The starting design is an 82-residue minibinder set against a peptidase C39 domain-containing protein from a Chthoniobacterales bacterium.

Target sequence: MKDGARPTSALLAPVDALGDEVAALSPSVQRKEAREVAACAVSTSRKLALDYRVSGPALFQNFLVNVGMRERGLCYQWTEDLLAELQKLKLSSVELDWGVARAGTLREHNCVVVKAKKASFEEGLVLDPWRRGGRLFWTQVEDDHYPWRKDESRYARARLARATSARLGSERAMQTANSANGKSRALAGATSR

Starting binder sequence: DLLDDVDADEILEAMASFLEALGEIDFDDDDEDEIEDFLEEMRMLLEELMRRGENGPNGPEYREKFREARRLMDRLKRRLRR

Predicted structure:
């Protein structure tokens, strides 16, 4: 009863529960935007688990990607893909950040953080689709056991990569490059990037 | 299912490397459940790999890699108890 079975995630429909928590971040958060973030984050997390073919705990997915038995599902990849979907929303009262914990180590972890506009990173909510294999986990940044820090360079890099991919999607050039390079990145070790 | 498209010998080597890397880091109490769940999946994969490799021509070499992976897993499991 002291961990695992938190009342908000166990007792409420995920979208309603998360939407209420996002709306509660500040009186300035528009209720409609809070629900849009919640619906998008929950549904994207579930869809990514299917796309990545998740079949076990999160670290096992990392291992499977590293040995080439899965194509995608490293922790930072979940964050990239969730952030990409959330960025499609036209949000005016909330902001999104990239959170990283223990950067550069095997224990490195990544998440999306949602916060009210002008709020500090520490006042935000963690949105972590990786930890429970597609069942979105969320909590306040300061309540999580990971020592989250805001990472502006990963955020900027993810936004740039998305813009580049959109421009190149009609050219087909990425198909040839991806077949040549996919295996080597999967063997780069356990650490997510 | 998982094993249909990958060389079992390469998977055993990757398991040992991954487990060795995990053994080099410090865990806190909050990581323990995640690591335990991971080790259980690795144990099941290791047992399936052993079953598939028992009848191969490289059996002794294969069994040695199996034992090393098992040893690394046991060592990591003992650390989780503090």
């Amino acid at each position: 009863m002291k961990d695992g079975a938190r009342p908000t995630s166990a007792l409420l429909a995920p979208v309603d529960a998360l939407g209420d928590e996002v709306a509660a971040l500040s009186p300035s958060v528009q209720r409609k935007e809070a629900r849009e973030v919640a619906a998008c984050a929950v549904s994207t997390s579930r869809k990514l688990a299917l796309d990545y073919r998740v079949s076990g705990p999160a670290l096992f997915q990392n291992f499977l990607v590293n040995v080439g038995m899965r194509e995608r599902g490293l922790c930072y990849q979940w964050t990239e893909d969730l952030l990409a979907e959330l960025q499609k929303l036209k949000l005016s009262s909330v902001e999104l950040d990239w959170g990283v914990a223990r950067a550069g180590t095997l224990r490195e972890h990544n998440c999306v953080v949602v916060k009210a506009k002008k709020a500090s990173f520490e006042e935000g909510l963690v949105l972590d689709p990786w930890r429970r294999g597609g069942r979105l986990f969320w909590t306040q940044v300061e309540d999580d056991h990971y020592p989250w820090r805001k990472d502006e360079s990963r955020y900027a890099r993810a936004r740039l990569a998305r813009a580049t991919s959109a421009r190149l999607g009609s050219e087909r050039a990425m198909q040839t490059a991806n077949s040549a390079n996919g295996k080597s990145r999967a063997l780069a070790g356990a650490t997510s990037r | 299912d998982l094993l249909d498209d990958v060389d079992a010998d390469e998977i055993l080597e990757a398991m040992a490397s991954f487990l060795e890397a995990l053994g080099e880091i410090d865990f806190d109490d909050d990581d323990e459940d995640e690591i335990e769940d991971f080790l259980e999946e690795m144990r099941m994969l290791l047992e399936e790999l052993m079953r598939r490799g028992e009848n191969g021509p490289n059996g002794p070499e294969y069994r040695e890699k199996f034992r090393e992976a098992r040893r690394l897993m046991d060592r990591l499991k003992r650390r989780l108890r503090r």

The binder's first two helices lie across a hydrophobic patch that includes the target's Leu59, Phe60, Phe63 and Met69. The acidic stretch linking them meets the target's Arg102 and Arg107. All structures and outcomes here are model-based predictions, untested by experiment.

Each candidate mutates the baseline, the best binder so far, and is compared with it.

## Candidate 1

Problem: Loop residue Asp26 makes a backbone hydrogen bond to target Arg107, and Met42 in helix 2 rests on target Phe60 and Phe63. Would Asp26→Leu + Met42→His be an upgrade?

Solution: No, a large predicted downgrade, with no reliable binding pose. Polar histidine may suit the aromatic patch poorly, though either mutation could be responsible.

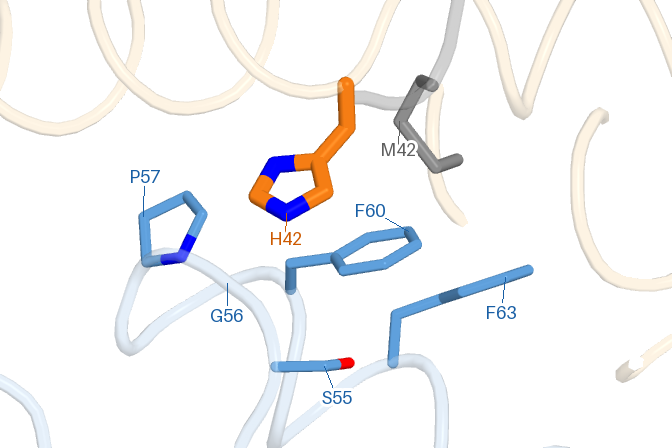
Met42→His overlaid on the earlier pose near target Phe60 and Phe63, with the old side chain gray, the new one orange and target residues blue. These views use one predicted model apiece and draw its polar contacts as dashes; the text counts only contacts that most of the models share.

## Candidate 2

Problem: Asp30, at the start of helix 2, touches target His145. Would Asp30→Thr mature affinity?

Solution: No, predicted affinity stays about flat. Threonine keeps the contact, suggesting that it needs no charge.

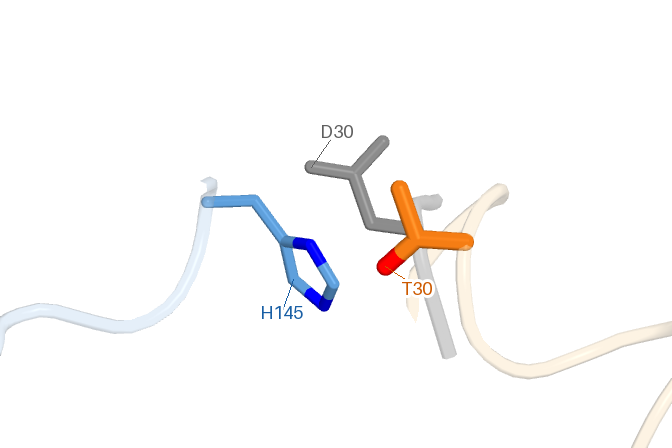
Asp30→Thr beside target His145.

## Candidate 3

Problem: Glu34 in helix 2 lies against target Leu59 and Trp130 and hydrogen-bonds to target Tyr146. What's the verdict on Glu34→Phe?

Solution: Strongly unfavourable for predicted binding. No convincing pose emerges, perhaps because a rigid ring cannot fit where a flexible chain did.

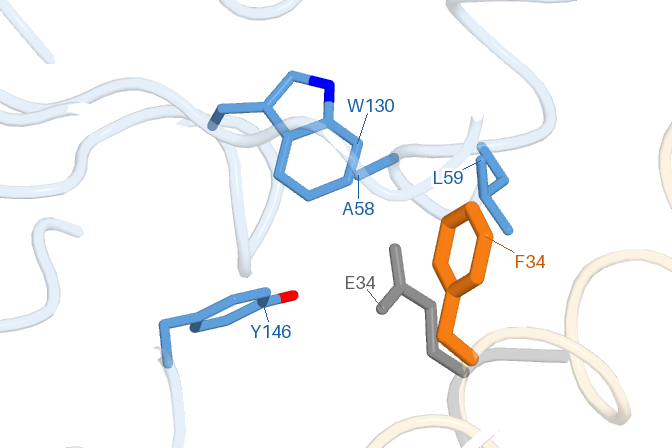
Glu34→Phe overlaid on the earlier pose near target Leu59, Trp130 and Tyr146.

## Candidate 4

Problem: Ile11 in helix 1 touches target Met69, and Glu41 in helix 2 meets target Pro57 and Phe60. Suppose we swap in Ile11→Val + Glu41→Ala. Is that an upgrade?

Solution: Yes, a predicted upgrade, and the new baseline. Val11 only grazes target Phe63 and Met69, Ala41 keeps glutamate's partners, and binder Glu34 loses touch with target Leu59. Removing a charge from a nonpolar surface may help, but neither mutation is tested alone.

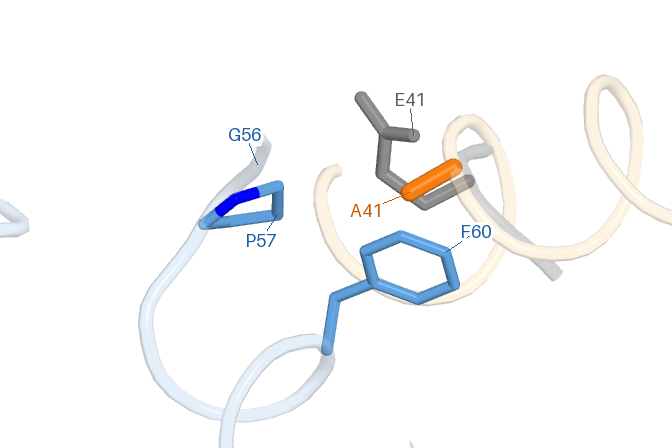
Glu41→Ala beside target Pro57 and Phe60.

## Candidate 5

Problem: In this baseline, Glu34 forms a salt bridge with target Arg193. Would Glu34→Met count as affinity maturation?

Solution: Yes, predicted affinity improves, and Met34 is carried forward. It trades the salt bridge for packing against target Leu59 and Trp130. Methionine probably supplies a hydrophobic surface while bending in ways phenylalanine cannot.

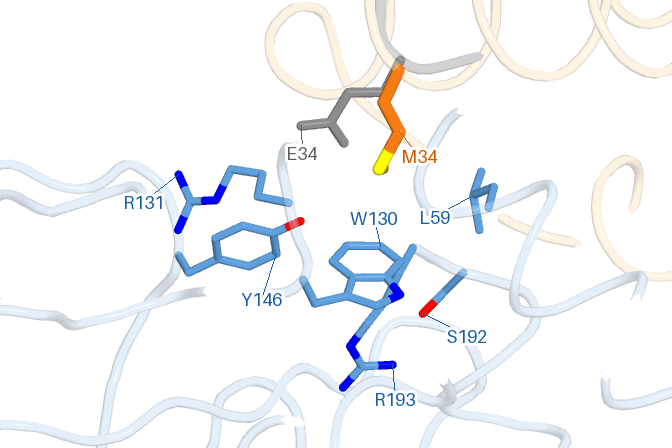
Glu34→Met among target Leu59, Trp130, Tyr146 and Arg193.

## Candidate 6

Problem: In helix 2, Asp31 pairs with target Arg107, and Ala41 sits on target Pro57 and Phe60. What's the verdict on Asp31→Val + Ala41→Glu?

Solution: Unfavourable, with much weaker predicted binding and no dependable pose. The starting design accommodated Glu41, so the lost salt bridge is a suspect, although both mutations may contribute.

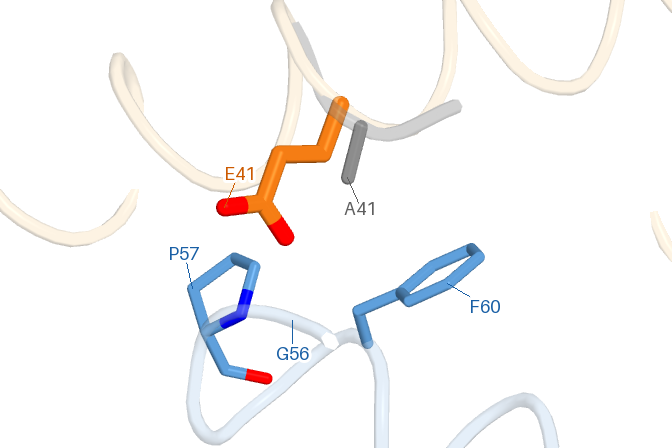
Ala41→Glu overlaid on the earlier pose near target Pro57 and Phe60.

## Candidate 7

Problem: Phe18 in helix 1 contacts target Asn62 and Phe63, while Met34 covers target Leu59 and Trp130. Would Phe18→His + Met34→Asn be an upgrade?

Solution: No, a predicted downgrade. His18 keeps target Phe63 and hydrogen-bonds to the backbone of target Ala186, but Asn34 scarcely reaches Leu59. The new bond apparently cannot repay the lost hydrophobic packing.

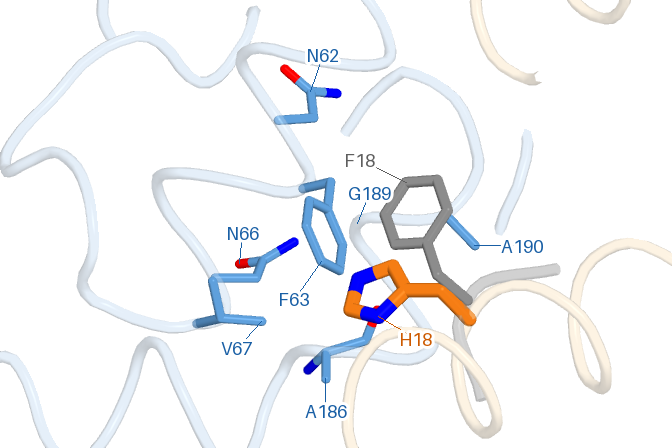
Phe18→His near target Asn62, Phe63 and Ala186.

## Candidate 8

Problem: Loop residue Asp28 now forms a salt bridge with target Arg107. Does Asp28→Glu mature affinity?

Solution: No, computed affinity hardly moves. Glu28 reaches both target Arg102 and Arg107, and binder Phe18 picks up target Leu187, yet these additions bring no clear benefit. Either acid seems adequate.

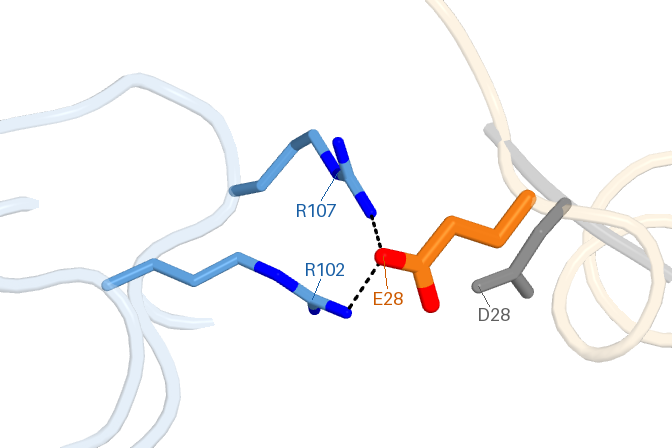
Asp28→Glu with target Arg102 and Arg107.

## Candidate 9

Problem: Ser17 in helix 1 has no lasting target contact, and Asp30 touches target His145. What's the verdict on Ser17→Asn + Asp30→Glu?

Solution: Neutral, with predicted binding essentially unchanged. Asn17 stays clear of the target and Glu30 keeps the histidine contact, so both positions look permissive.

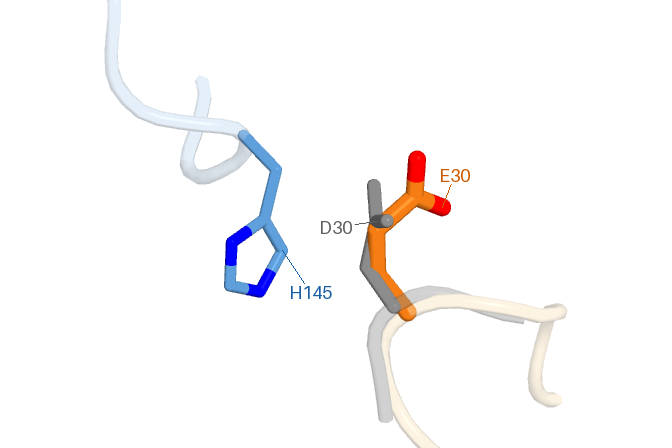
Asp30→Glu beside target His145.

## Candidate 10

Problem: Met15 in helix 1 rests on target Phe63, and Met34 on target Leu59 and Trp130. Suppose we try Met15→Gln + Met34→Phe. An upgrade?

Solution: No, a steep predicted downgrade, without a trustworthy pose. Phe34 already fared badly alone and is a likely cause, leaving glutamine's effect unknown.

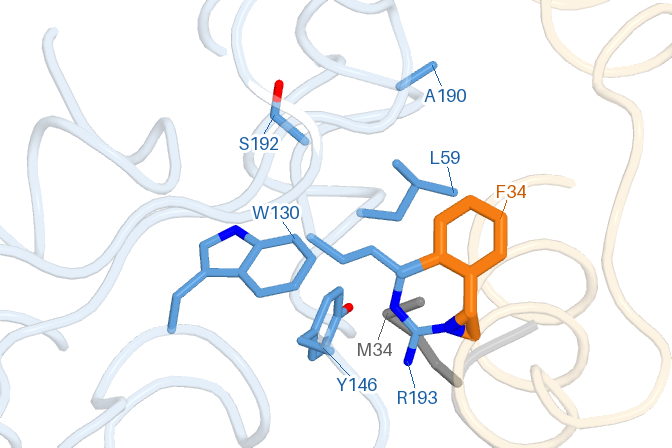
Met34→Phe near target Leu59, Trp130 and Tyr146.

## Candidate 11

Problem: Ser17 makes no consistent contact, while Asp31 pairs with target Arg107. Would Ser17→Arg + Asp31→Glu mature affinity?

Solution: No, expected affinity stays roughly level. Arg17 finds no partner. Glu31 bridges target Arg102 and Arg107, but binder Asp26 and Asp28 lose their bonds to Arg107, so gains and losses may cancel.

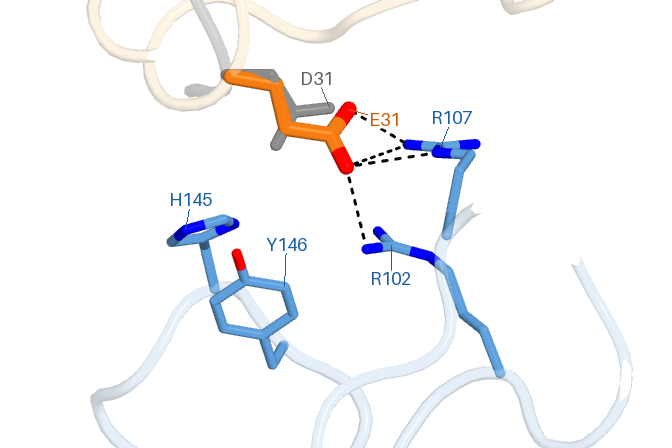
Asp31→Glu near target Arg102 and Arg107.

## Candidate 12

Problem: Asp1, at the binder's N-terminus, has no stable contact, and Asp37 in helix 2 leans on target Pro57. What's the verdict on Asp1→Asn + Asp37→Phe?

Solution: Unfavourable, with weaker predicted binding. Asn1 remains free and Phe37 still meets the proline, so the contacts don't explain the decline.

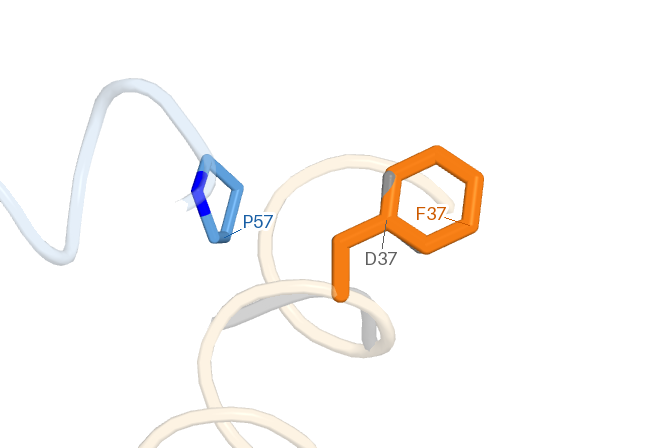
Asp37→Phe beside target Pro57.

## Candidate 13

Problem: Loop residue Phe27 just brushes target Arg107. Would Phe27→Trp be an upgrade?

Solution: No, the prediction is more of a wash. Tryptophan settles against the arginine, as aromatic rings often do, but this seems to add little.

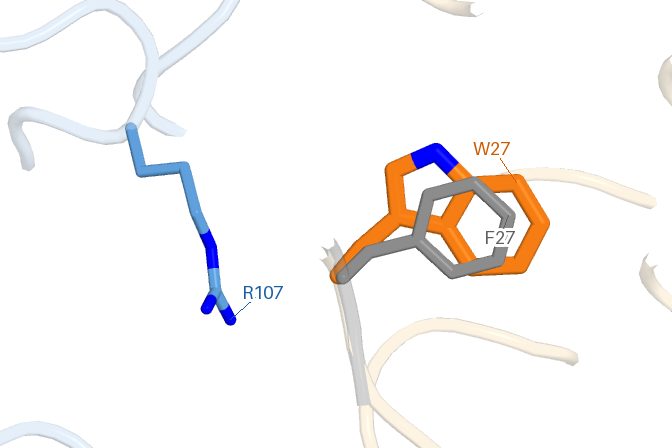
Phe27→Trp beside target Arg107.

## Candidate 14

Problem: Asp28 pairs with target Arg107, and Phe38 in helix 2 nestles against target Leu59 and Phe60. Would Asp28→Glu + Phe38→Trp mature affinity?

Solution: No, predicted affinity erodes sharply, and no credible pose remains. Glu28 alone was neutral, which implicates Trp38. Its larger ring probably overfills the site.

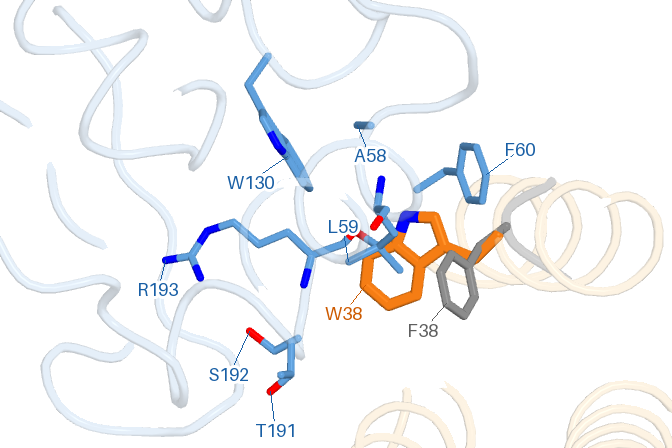
Phe38→Trp overlaid on the earlier pose near target Leu59, Phe60 and Trp130.

## Candidate 15

Problem: Asp28 and Asp31 both form salt bridges with target Arg107. What's the verdict on Asp28→Asn + Asp31→Asn?

Solution: Very unfavourable for modelled binding. The pose shifts: Asn28 loses steady contact, Asn31 touches target Thr191, and binder Asp26 loses its hydrogen bond, though binder Phe18 gains target Leu187. Asparagine resembles aspartate in size, so negative charge likely anchors this region.

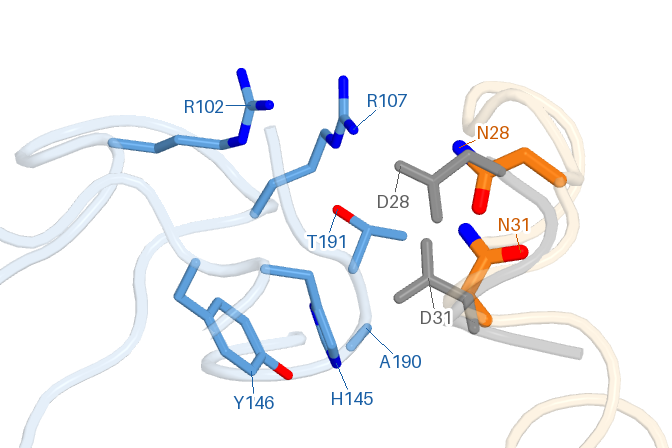
Asp28→Asn + Asp31→Asn near target Arg102, Arg107 and Thr191.

## Candidate 16

Problem: Met15 contacts target Phe63, and Phe38 contacts target Leu59 and Phe60. Would swapping in Met15→Ile + Phe38→Trp be an upgrade?

Solution: No, a major predicted downgrade, with no reliable pose. Trp38 is again the likely cause, so this says little about isoleucine.

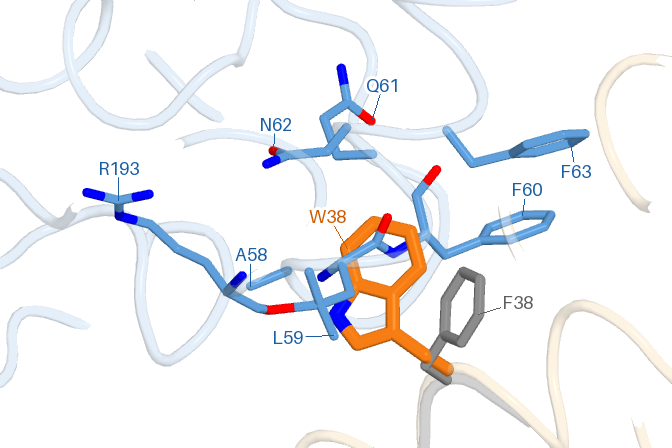
Phe38→Trp overlaid on the earlier pose near target Leu59, Phe60 and Phe63.

## Candidate 17

Problem: Val6, in the N-terminal loop, touches target Met69, and Asp37 touches target Pro57. Does Val6→Ile + Asp37→Lys mature affinity?

Solution: No, predicted affinity falls steeply. Both residues keep their partners, so contacts offer no explanation. As in candidate 12, Asp37 is replaced, hinting that it matters, though it never changes alone.

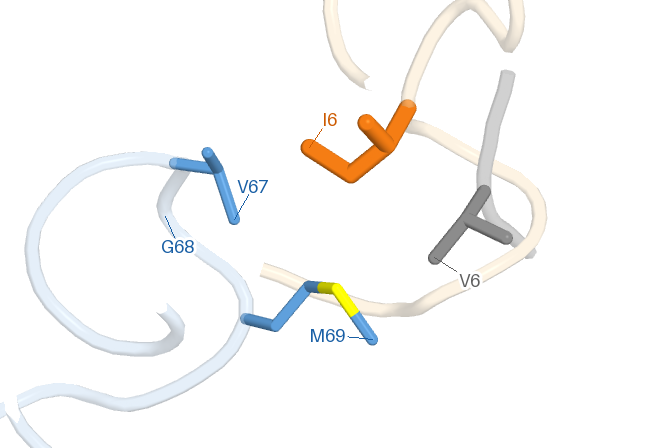
Val6→Ile near target Val67, Gly68 and Met69.

## Candidate 18

Problem: Ala14 in helix 1 meets target Phe63 and Val67, while Leu45 in helix 2 meets target Phe60 and Phe63. What's the verdict on Ala14→Gly + Leu45→Phe?

Solution: Favourable: predicted binding improves, and both mutations are kept. Gly14 only skims Val67, while Phe45 holds leucine's partners and adds target Met69. Binder Phe18 gains target Asn66 and Leu187, binder Ala21 also reaches Leu187, and binder Met42 loses Phe60. The ring may fill the patch better, with glycine making room, but their effects cannot be separated.

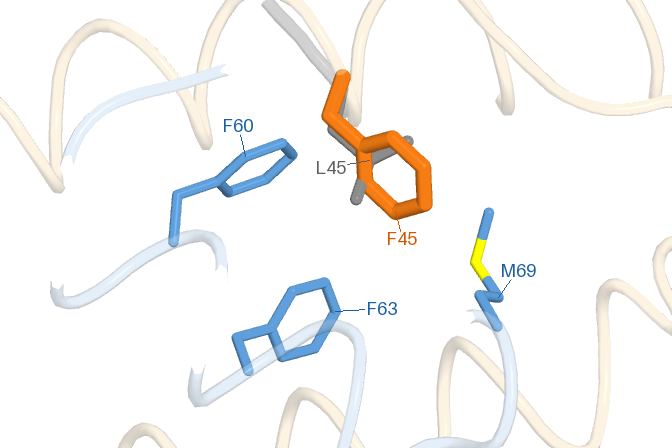
Leu45→Phe among target Phe60, Phe63 and Met69.

## What this target wants

The best design overall is candidate 18, carrying Ile11→Val + Ala14→Gly + Glu34→Met + Glu41→Ala + Leu45→Phe. It is predicted to bind far better than the start, with a confidently modelled interface.

Final binder sequence: DLLDDVDADEVLEGMASFLEALGEIDFDDDDEDMIEDFLEAMRMFLEELMRRGENGPNGPEYREKFREARRLMDRLKRRLRR

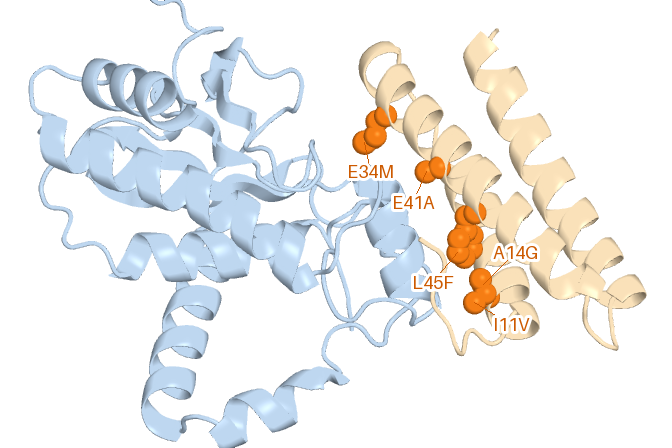
The final complex, with the target pale blue, the binder pale orange and side chains that differ from the start as orange spheres.

The predictions favour a closely fitted hydrophobic face over the target's Leu59, Phe60, Phe63 and Met69, supplied by binder Met15, Phe18, Met34, Phe38, Met42 and Phe45. Flexible methionine at 34 is the only gain isolated to one mutation. Phe45 with Gly14, and Ala41 with Val11, are supported only as pairs.

They also favour acids at binder positions 28 and 31, facing target Arg102 and Arg107, and tentatively keeping Asp37. Binder positions 17, 27 and 30 tolerate the substitutions tried, without benefit.

The models argue against phenylalanine at 34, tryptophan at 38 and neutralizing both acids at 28 and 31. Polar replacements on the hydrophobic face also look risky, although each came with a second mutation.